# Swaps in an antibody Fv against a TonB C-terminal domain-containing protein

Target, from Myxococcota (possibly one domain of the protein; its residues carry no prefix): MNGRLEPALIQKIVRANFDGMRKCYEAGLARNARLEGRVATRFVIEQDGTVSDAVPVSDPAVGSTGPGDVPLPDAEVTACVAARLKMLRFPEPNGGIVRVVYPIVFHPGN

Starting Fv (heavy chain H:, light chain L:, each numbered sequentially): VH: EVQLVQSGAEVKKPGASVKVSCKASGYTSTTYYMYWVRQAPGQGLEWIGEISFDVKLANFNEKFKSRATLTVDTSTSTAYLELSSLRSEDTAVYYCARTHKGEYWGQGTLVTVSS VL: DIQMTQSPSSLSASVGDRVTITCKASQNIDGLLAWFQQKPGKAPKGLIYSSSKLYSGVPSRFSGSGSGTDFTLTISSLQPEDFATYYCQQYFSTPYTFGQGTKVEIK

Predicted complex (target, then binder):
Amino acid sequence: MNGRLEPALIQKIVRANFDGMRKCYEAGLARNARLEGRVATRFVIEQDGTVSDAVPVSDPAVGSTGPGDVPLPDAEVTACVAARLKMLRFPEPNGGIVRVVYPIVFHPGN
Amino acid sequence: EVQLVQSGAEVKKPGASVKVSCKASGYTSTTYYMYWVRQAPGQGLEWIGEISFDVKLANFNEKFKSRATLTVDTSTSTAYLELSSLRSEDTAVYYCARTHKGEYWGQGTLVTVSS
Amino acid sequence: DIQMTQSPSSLSASVGDRVTITCKASQNIDGLLAWFQQKPGKAPKGLIYSSSKLYSGVPSRFSGSGSGTDFTLTISSLQPEDFATYYCQQYFSTPYTFGQGTKVEIK
């Protein structure tokens, strides 16, 4: 589990494929037009760059991006985001696997 | 060993639909996903889309999104591609393939669309 | 969509030749590139992933290199079983597009 992969590269891959996560949130907005908050996902990047475990983070303190952000209160959105992250492929990490906690903050109108 | 076995060849008329199956066997992992590629006679490879078996979500090439449906049956380890409103240009060999701890391809399914 | 352009479209070579095929992406794909081999009437076979890593069972005469937008597949000493069509594919973002193919024929 001692693998390394630049955080900026992880962000670049997620952002290049963000449309899927955005669709998850948009489905949530259809249920609640004021839906907002942080979706933090824990996932593992395998040695071959595939994702094997992607789950929503249950601890509300984990993955906080700053004061005032709160967990998004929609389990369908958090599960959908985790599933979309699981479909991504990353460059091969140096020296092993990489464990990531990736927070995404959603706001209406963004 | 891992094997992907596809359904047999199909002959269809324009406007019809086709549903191709791809059964996976020999897997030791429940976490994987399947993608679909087609190849028109004498032409190159074209990515259609992919679907995850465990989360059952699909991504599509926008070219096919309005006509293609990807589904999975996890109890039988089978993925399906359905393509509707068929045209003669859809005549091709359709392949399923799997990427996770290896690269595996089905034998291909020829779909012929002719009037 | 990210476009993948291979060159040459075809080449003729003899057994024992060193063969080089190039693949250019329309944008940086951060090494998320695979190479496939396809023989007539057969499904494609994966050769290389992550631009340079060989799949298990692939002969060591195959190698991949490159970064950014420019990638190369090399066969160091062509064997009779290597006469086939070769495709690159990017998997940086969907749709995961293929190059148009490079046919390697007997001279």

Nothing here is measured: every structure and every effect on binding is a model's prediction.

## H:Thr31 to Tyr, L:Phe92 to Thr

H:Thr31 rests on the target's Lys86, while L:Phe92 covers Lys12, Ile13 and Ala16 and hydrogen-bonds to Asn17 through its backbone. What follows from swapping both?

Prediction: A large loss, with no reliable placement of the Fv. Threonine probably cannot cover the helix as the ring does, though tyrosine may share the blame.

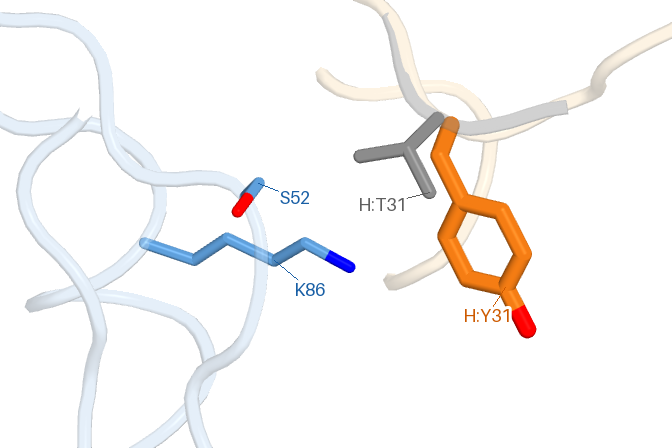
H:Thr31 to Tyr near Ser52 and Lys86, overlaid on the earlier pose, with the old side chain gray, the new orange and target residues blue. In every panel, a dashed line is a polar contact in that particular model; a bond that most other predictions lack is treated as absent in the text.

## L:Leu32 to Tyr, L:Ser50 to Gln, L:Tyr96 to His

L:Leu32 sits against Phe90 and Pro91, L:Ser50 grazes Glu92, and L:Tyr96 grazes Met87. How does this trial fare?

Prediction: It is computed to be unfavorable. L:Tyr32 and L:Gln50 hydrogen-bond to the backbone of Arg89 and Glu92 respectively, but L:Tyr91 and L:Lys53 lose their packing on those residues. The larger side chains may displace their neighbors.

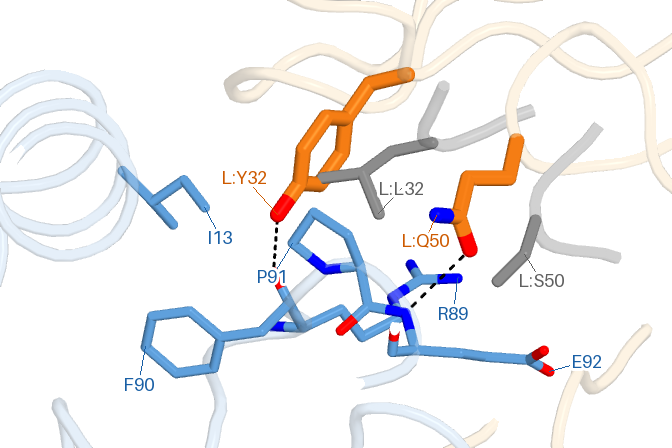
L:Leu32 to Tyr and L:Ser50 to Gln, with Ile13 and Arg89 through Glu92.

## H:His100 to Gly, L:Tyr96 to Val

These residues only brush Thr50 and Met87, respectively. Does shrinking them matter?

Prediction: The pair is predicted to be harmless but no improvement, so the start remains the running best. H:Gly100 skims Asp48 and L:Val96 makes no lasting contact, suggesting that neither original side chain contributes much.

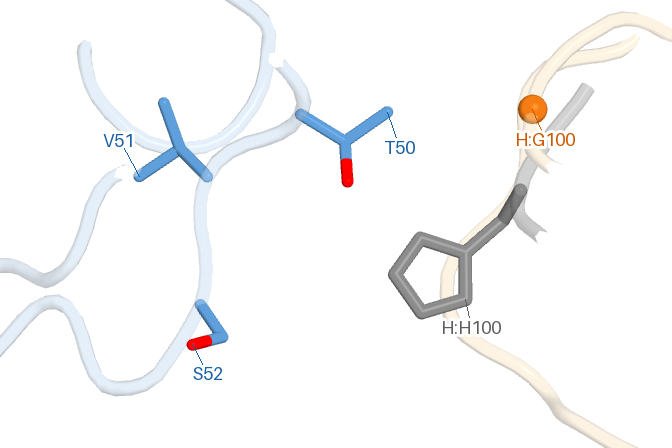
H:His100 to Gly beside Thr50, Val51 and Ser52.

## H:Val55 to Thr, L:Ser93 to Ala

H:Val55 lies on Ala83, and L:Ser93 on Ala16. What if one gains a hydroxyl and the other loses one?

Prediction: A gain, and both swaps enter the running best. H:Thr55 keeps the Ala83 contact, L:Ala93 lightly meets Ala16 and Asn17, and H:Glu50 forms a salt bridge with Arg89. That bridge may reflect a better overall fit.

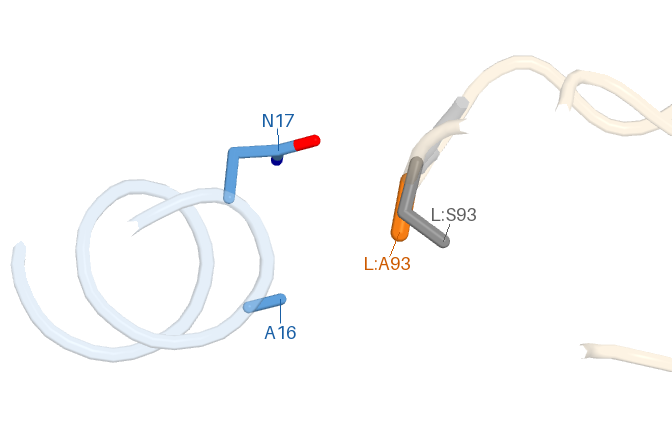
L:Ser93 to Ala beside Ala16 and Asn17.

## H:Thr31 to Asn, L:Asp30 to Asn, L:Gly31 to Ile

H:Thr31 now just reaches Lys86, L:Asp30 contacts Leu9 and forms a salt bridge with Lys12, and L:Gly31 has no regular partner. What do these swaps bring?

Prediction: The trio is computed to be favorable and is carried forward. L:Asn30 keeps Leu9 without the bridge, H:Asn31 brushes Val51, Ser52 and Lys86, and L:Ile31 settles on Pro91. New nonpolar contact plausibly outweighs the lost charge pair.

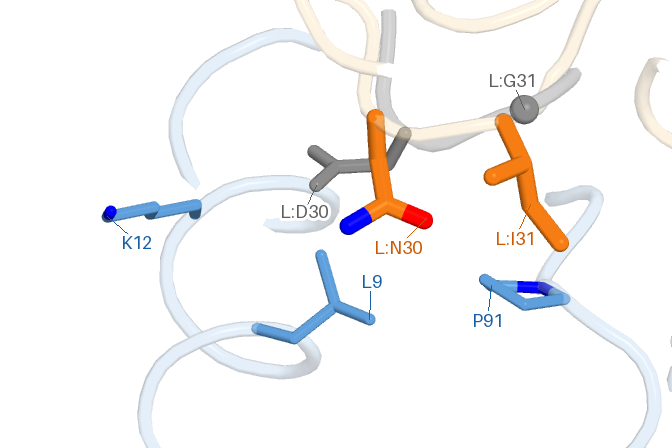
L:Asp30 to Asn and L:Gly31 to Ile, with Leu9, Lys12 and Pro91.

## H:Gly102 to Ser, L:Phe92 to Leu

H:Gly102 makes no lasting contact, while L:Phe92 spans Lys12, Ile13 and Ala16. How do serine and leucine compare?

Prediction: They are predicted to be very harmful. L:Leu92 retains Ile13, Ala16 and the Asn17 bond but misses Lys12, and H:Ser102 finds no partner. The ring's broad face may matter, or the heavy-chain loop may need glycine's flexibility.

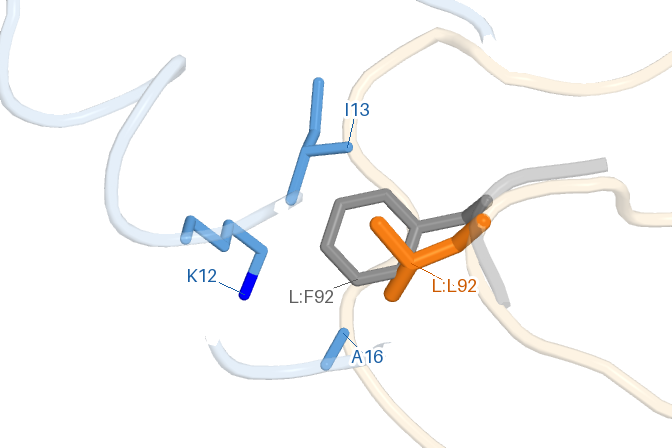
L:Phe92 to Leu against Lys12, Ile13 and Ala16.

## H:Asn31 to Gln, L:Thr94 to Gln

H:Asn31 skims Val51, Ser52 and Lys86, and the backbone of L:Thr94 bonds to Asn17. What does glutamine do at both sites?

Prediction: A large loss. H:Gln31 brushes only Lys86, and L:Gln94 keeps the backbone bond. Such small contact changes do not explain the drop.

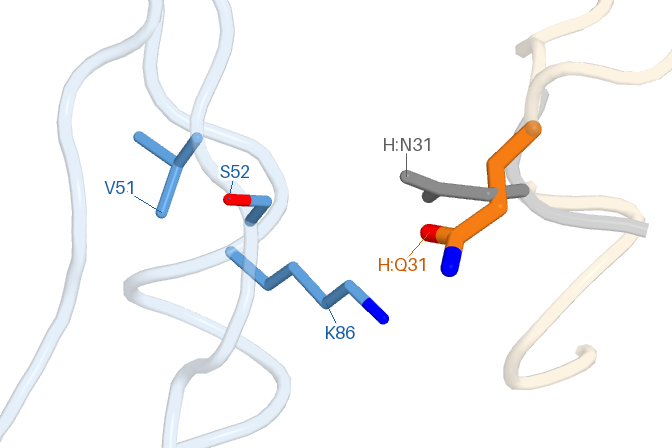
H:Asn31 to Gln near Val51, Ser52 and Lys86.

## H:Tyr33 to Asn, H:Leu57 to Gln

H:Tyr33 hydrogen-bonds to the Lys86 backbone and leans on Met87, while H:Leu57 covers Ala83 and Arg84. What happens with amides here?

Prediction: The result is computed to be strongly unfavorable, and the complex has no dependable arrangement. Both swaps remove nonpolar surface facing one helix, which likely undermines the fit.

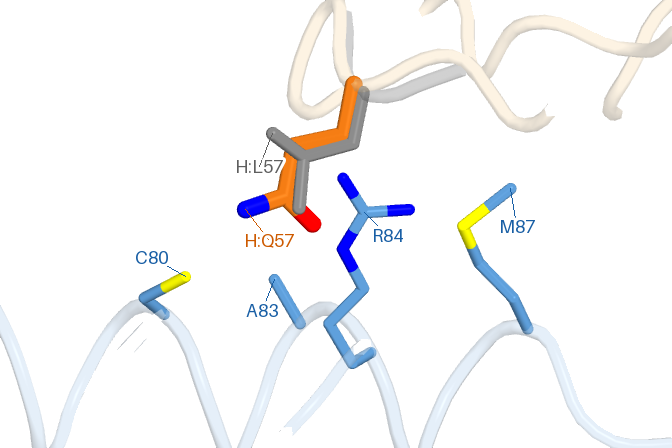
H:Leu57 to Gln, overlaid on the earlier pose, with Cys80, Ala83, Arg84 and Met87.

## H:Thr28 to Ile, H:Thr30 to Ser, H:Asp54 to Ser

Neither threonine steadily meets the target, while H:Asp54 forms a salt bridge with Lys86. Where does this trial land?

Prediction: It is predicted to be harmful. H:Ser54 only grazes Lys86, and the other two stay out of contact. The missing charge pair is the likeliest cause.

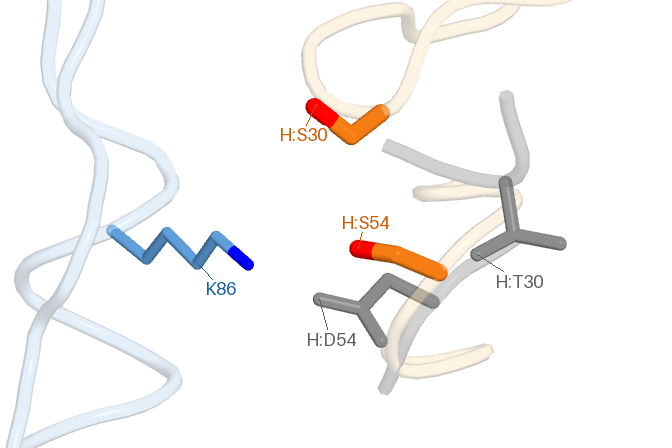
H:Asp54 to Ser and H:Thr30 to Ser, with Lys86.

## H:Asn31 to Lys, L:Ala93 to Thr

H:Asn31 lies lightly against Val51, Ser52 and Lys86, and L:Ala93 rests on Ala16. What do larger side chains do?

Prediction: A large loss, although L:Thr93 hydrogen-bonds to Asn17 and the Ala16 backbone. L:Phe92 slips off Lys12, and H:Lys31 sits near Lys86. Crowding at the helix or repulsion between the lysines could be responsible.

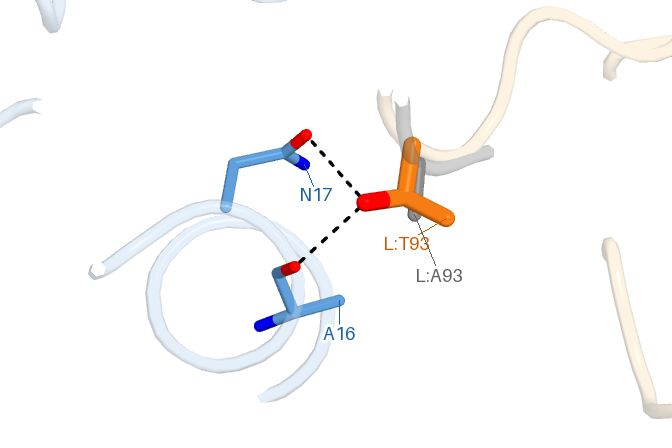
L:Ala93 to Thr beside Ala16 and Asn17.

## L:Ile31 to Tyr, L:Tyr91 to Ile

L:Ile31 contacts Pro91, and L:Tyr91 lies against Arg89. What if they trade side chains?

Prediction: The exchange is computed to be highly unfavorable. L:Tyr31 still meets Pro91, but L:Ile91 hardly reaches Arg89, and packing on Phe90 and Glu92 is lost. An aromatic face probably suits arginine's flat, charged group better.

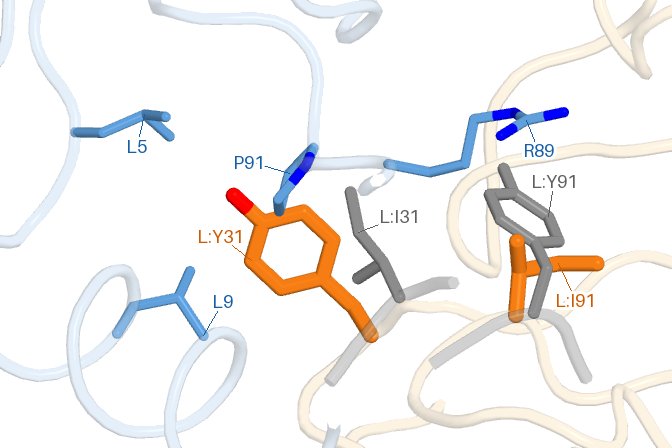
L:Ile31 to Tyr and L:Tyr91 to Ile, with Leu5, Leu9, Arg89 and Pro91.

## H:Tyr32 to Ser, H:Tyr33 to Asn, H:Thr99 to Ser

H:Tyr32 has no steady partner, H:Tyr33 holds Met87 and the Lys86 backbone, and H:Thr99 brushes Arg89. How do smaller residues fare?

Prediction: A loss. H:Ser99 gains a hydrogen bond to Arg89, but H:Asn33 only skims Met87. Asparagine seems too short to do tyrosine's work.

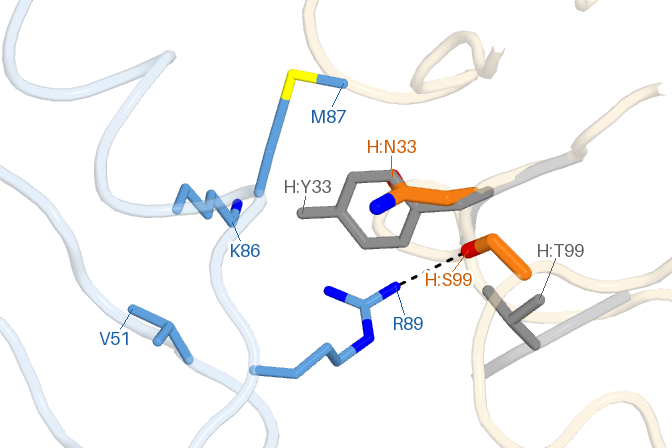
H:Tyr33 to Asn and H:Thr99 to Ser, with Val51, Lys86, Met87 and Arg89.

## H:Asn59 to Ile, L:Tyr49 to His

H:Asn59 hydrogen-bonds to Arg84 and touches Met87, while L:Tyr49 grazes Glu92. What comes of swapping them?

Prediction: The swaps are predicted to be helpful and join the running best. H:Ile59 nestles against Arg84 and Met87, H:Leu57 also reaches Met87, and H:Glu62 forms a salt bridge with Lys23. L:His49 still grazes Glu92. The nonpolar cluster plausibly outweighs the lost hydrogen bonds to Arg84 and the lost contact of L:Phe92 with Lys12.

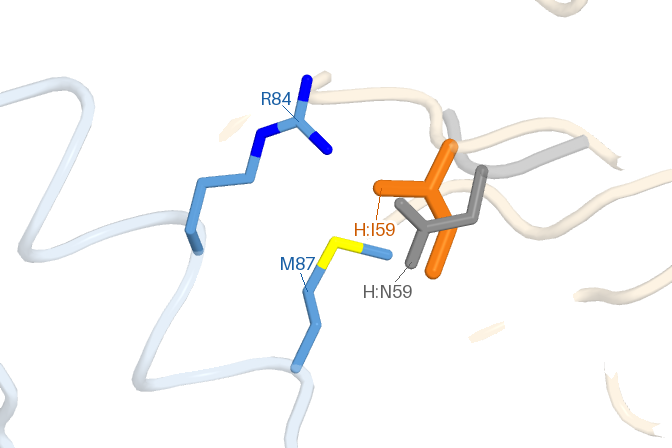
H:Asn59 to Ile against Arg84 and Met87.

## H:Ser52 to Val, H:His100 to Tyr, L:Asn30 to Ile

H:Ser52 brushes Met87, H:His100 brushes Arg89, and L:Asn30 rests on Leu9. What does more nonpolar surface do here?

Prediction: It is computed to be unfavorable. H:Val52 meets Met87, L:Ile30 adds Lys12 and Ile13, and H:Tyr100 has no steady partner. H:Tyr33 loses both Lys86 and Met87, perhaps pushed aside by the valine.

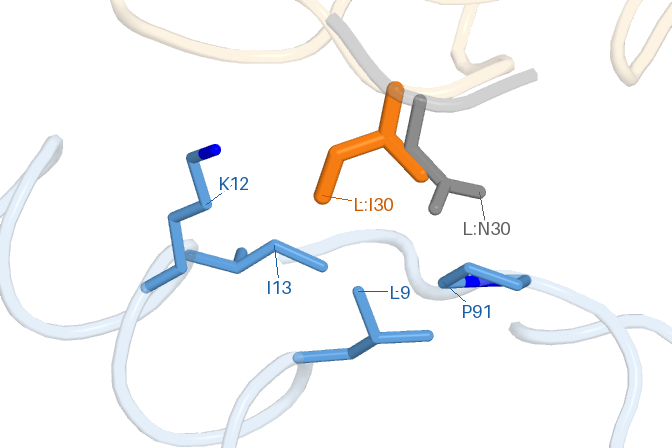
L:Asn30 to Ile, with Leu9, Lys12, Ile13 and Pro91.

## H:Thr55 to Tyr, L:Asn30 to Val, L:Ile31 to Leu

These residues sit on Ala83, Leu9 and Pro91, respectively. How does this combination compare?

Prediction: A loss. H:Tyr55 spreads over Ala82, Ala83 and Lys86 and bonds to the Ala54 backbone, L:Val30 adds Lys12, and L:Leu31 keeps Pro91. Yet the H:Tyr33 hydrogen bond and the L:Lys53 salt bridge to Glu92 disappear, so the added bulk may shift the Fv.

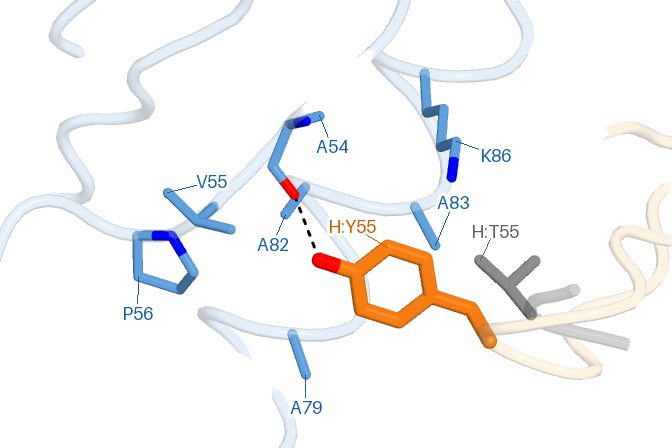
H:Thr55 to Tyr near Ala54, Ala82, Ala83 and Lys86.

## H:Tyr33 to Glu, L:Leu32 to Phe

H:Tyr33 engages Met87 and the Lys86 backbone, and L:Leu32 fits against Phe90 and Pro91. What is the effect of an acid and a ring?

Prediction: They are predicted to be severely harmful, leaving the Fv's position uncertain. Glutamate is probably a poor partner for Met87, and phenylalanine may crowd the loop.

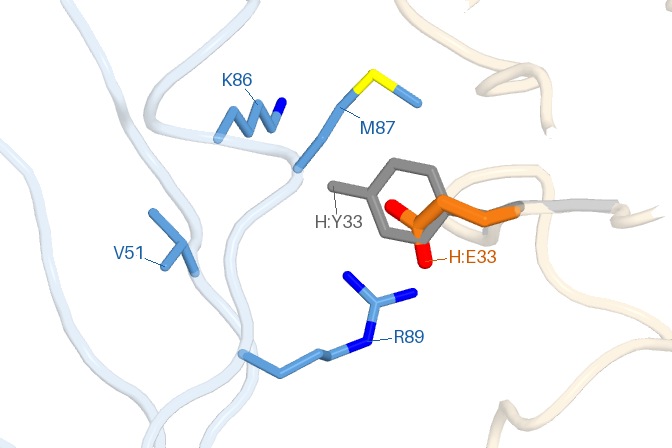
H:Tyr33 to Glu, overlaid on the earlier pose, with Val51, Lys86, Met87 and Arg89.

## The resulting design

The overall best comes from the trial of H:Asn59 to Ile and L:Tyr49 to His, and also carries H:Asn31, H:Thr55, L:Asn30, L:Ile31 and L:Ala93. It shows a large predicted gain over the start, with a confidently modelled interface.

Final Fv: VH: EVQLVQSGAEVKKPGASVKVSCKASGYTSTNYYMYWVRQAPGQGLEWIGEISFDTKLAIFNEKFKSRATLTVDTSTSTAYLELSSLRSEDTAVYYCARTHKGEYWGQGTLVTVSS VL: DIQMTQSPSSLSASVGDRVTITCKASQNINILLAWFQQKPGKAPKGLIHSSSKLYSGVPSRFSGSGSGTDFTLTISSLQPEDFATYYCQQYFATPYTFGQGTKVEIK

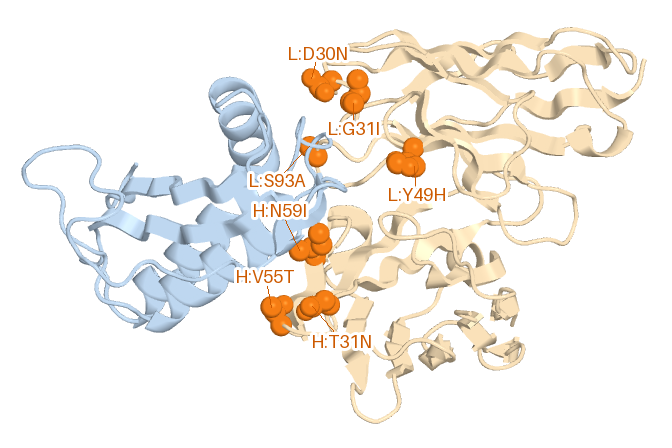
The final complex, with the target pale blue, the Fv pale orange and side chains that differ from the start as orange spheres.

## What does this target want?

Every trial combines swaps, so single-position preferences are inferences. On the helix bearing Ala83, Arg84, Lys86 and Met87, the predictions favor nonpolar cover from H:Leu57 and H:Ile59, a compact H:Thr55, and H:Tyr33 reaching the backbone. On the Ile13 and Ala16 helix, they favor aromatic L:Phe92 beside small L:Ala93. Along the Arg89 to Pro91 loop, they favor L:Tyr91 and aliphatic L:Ile31 and L:Leu32.

The favored design pairs H:Asp54 with Lys86, H:Glu50 with Arg89, H:Glu62 with Lys23 and L:Lys53 with Glu92, while a bridge to Lys12 appears dispensable.

The predictions argue against replacing H:Tyr33, L:Tyr91 or L:Phe92, against long side chains at H:31, and against rings at L:32 or H:55. Extra contacts tend not to pay when they displace established ones.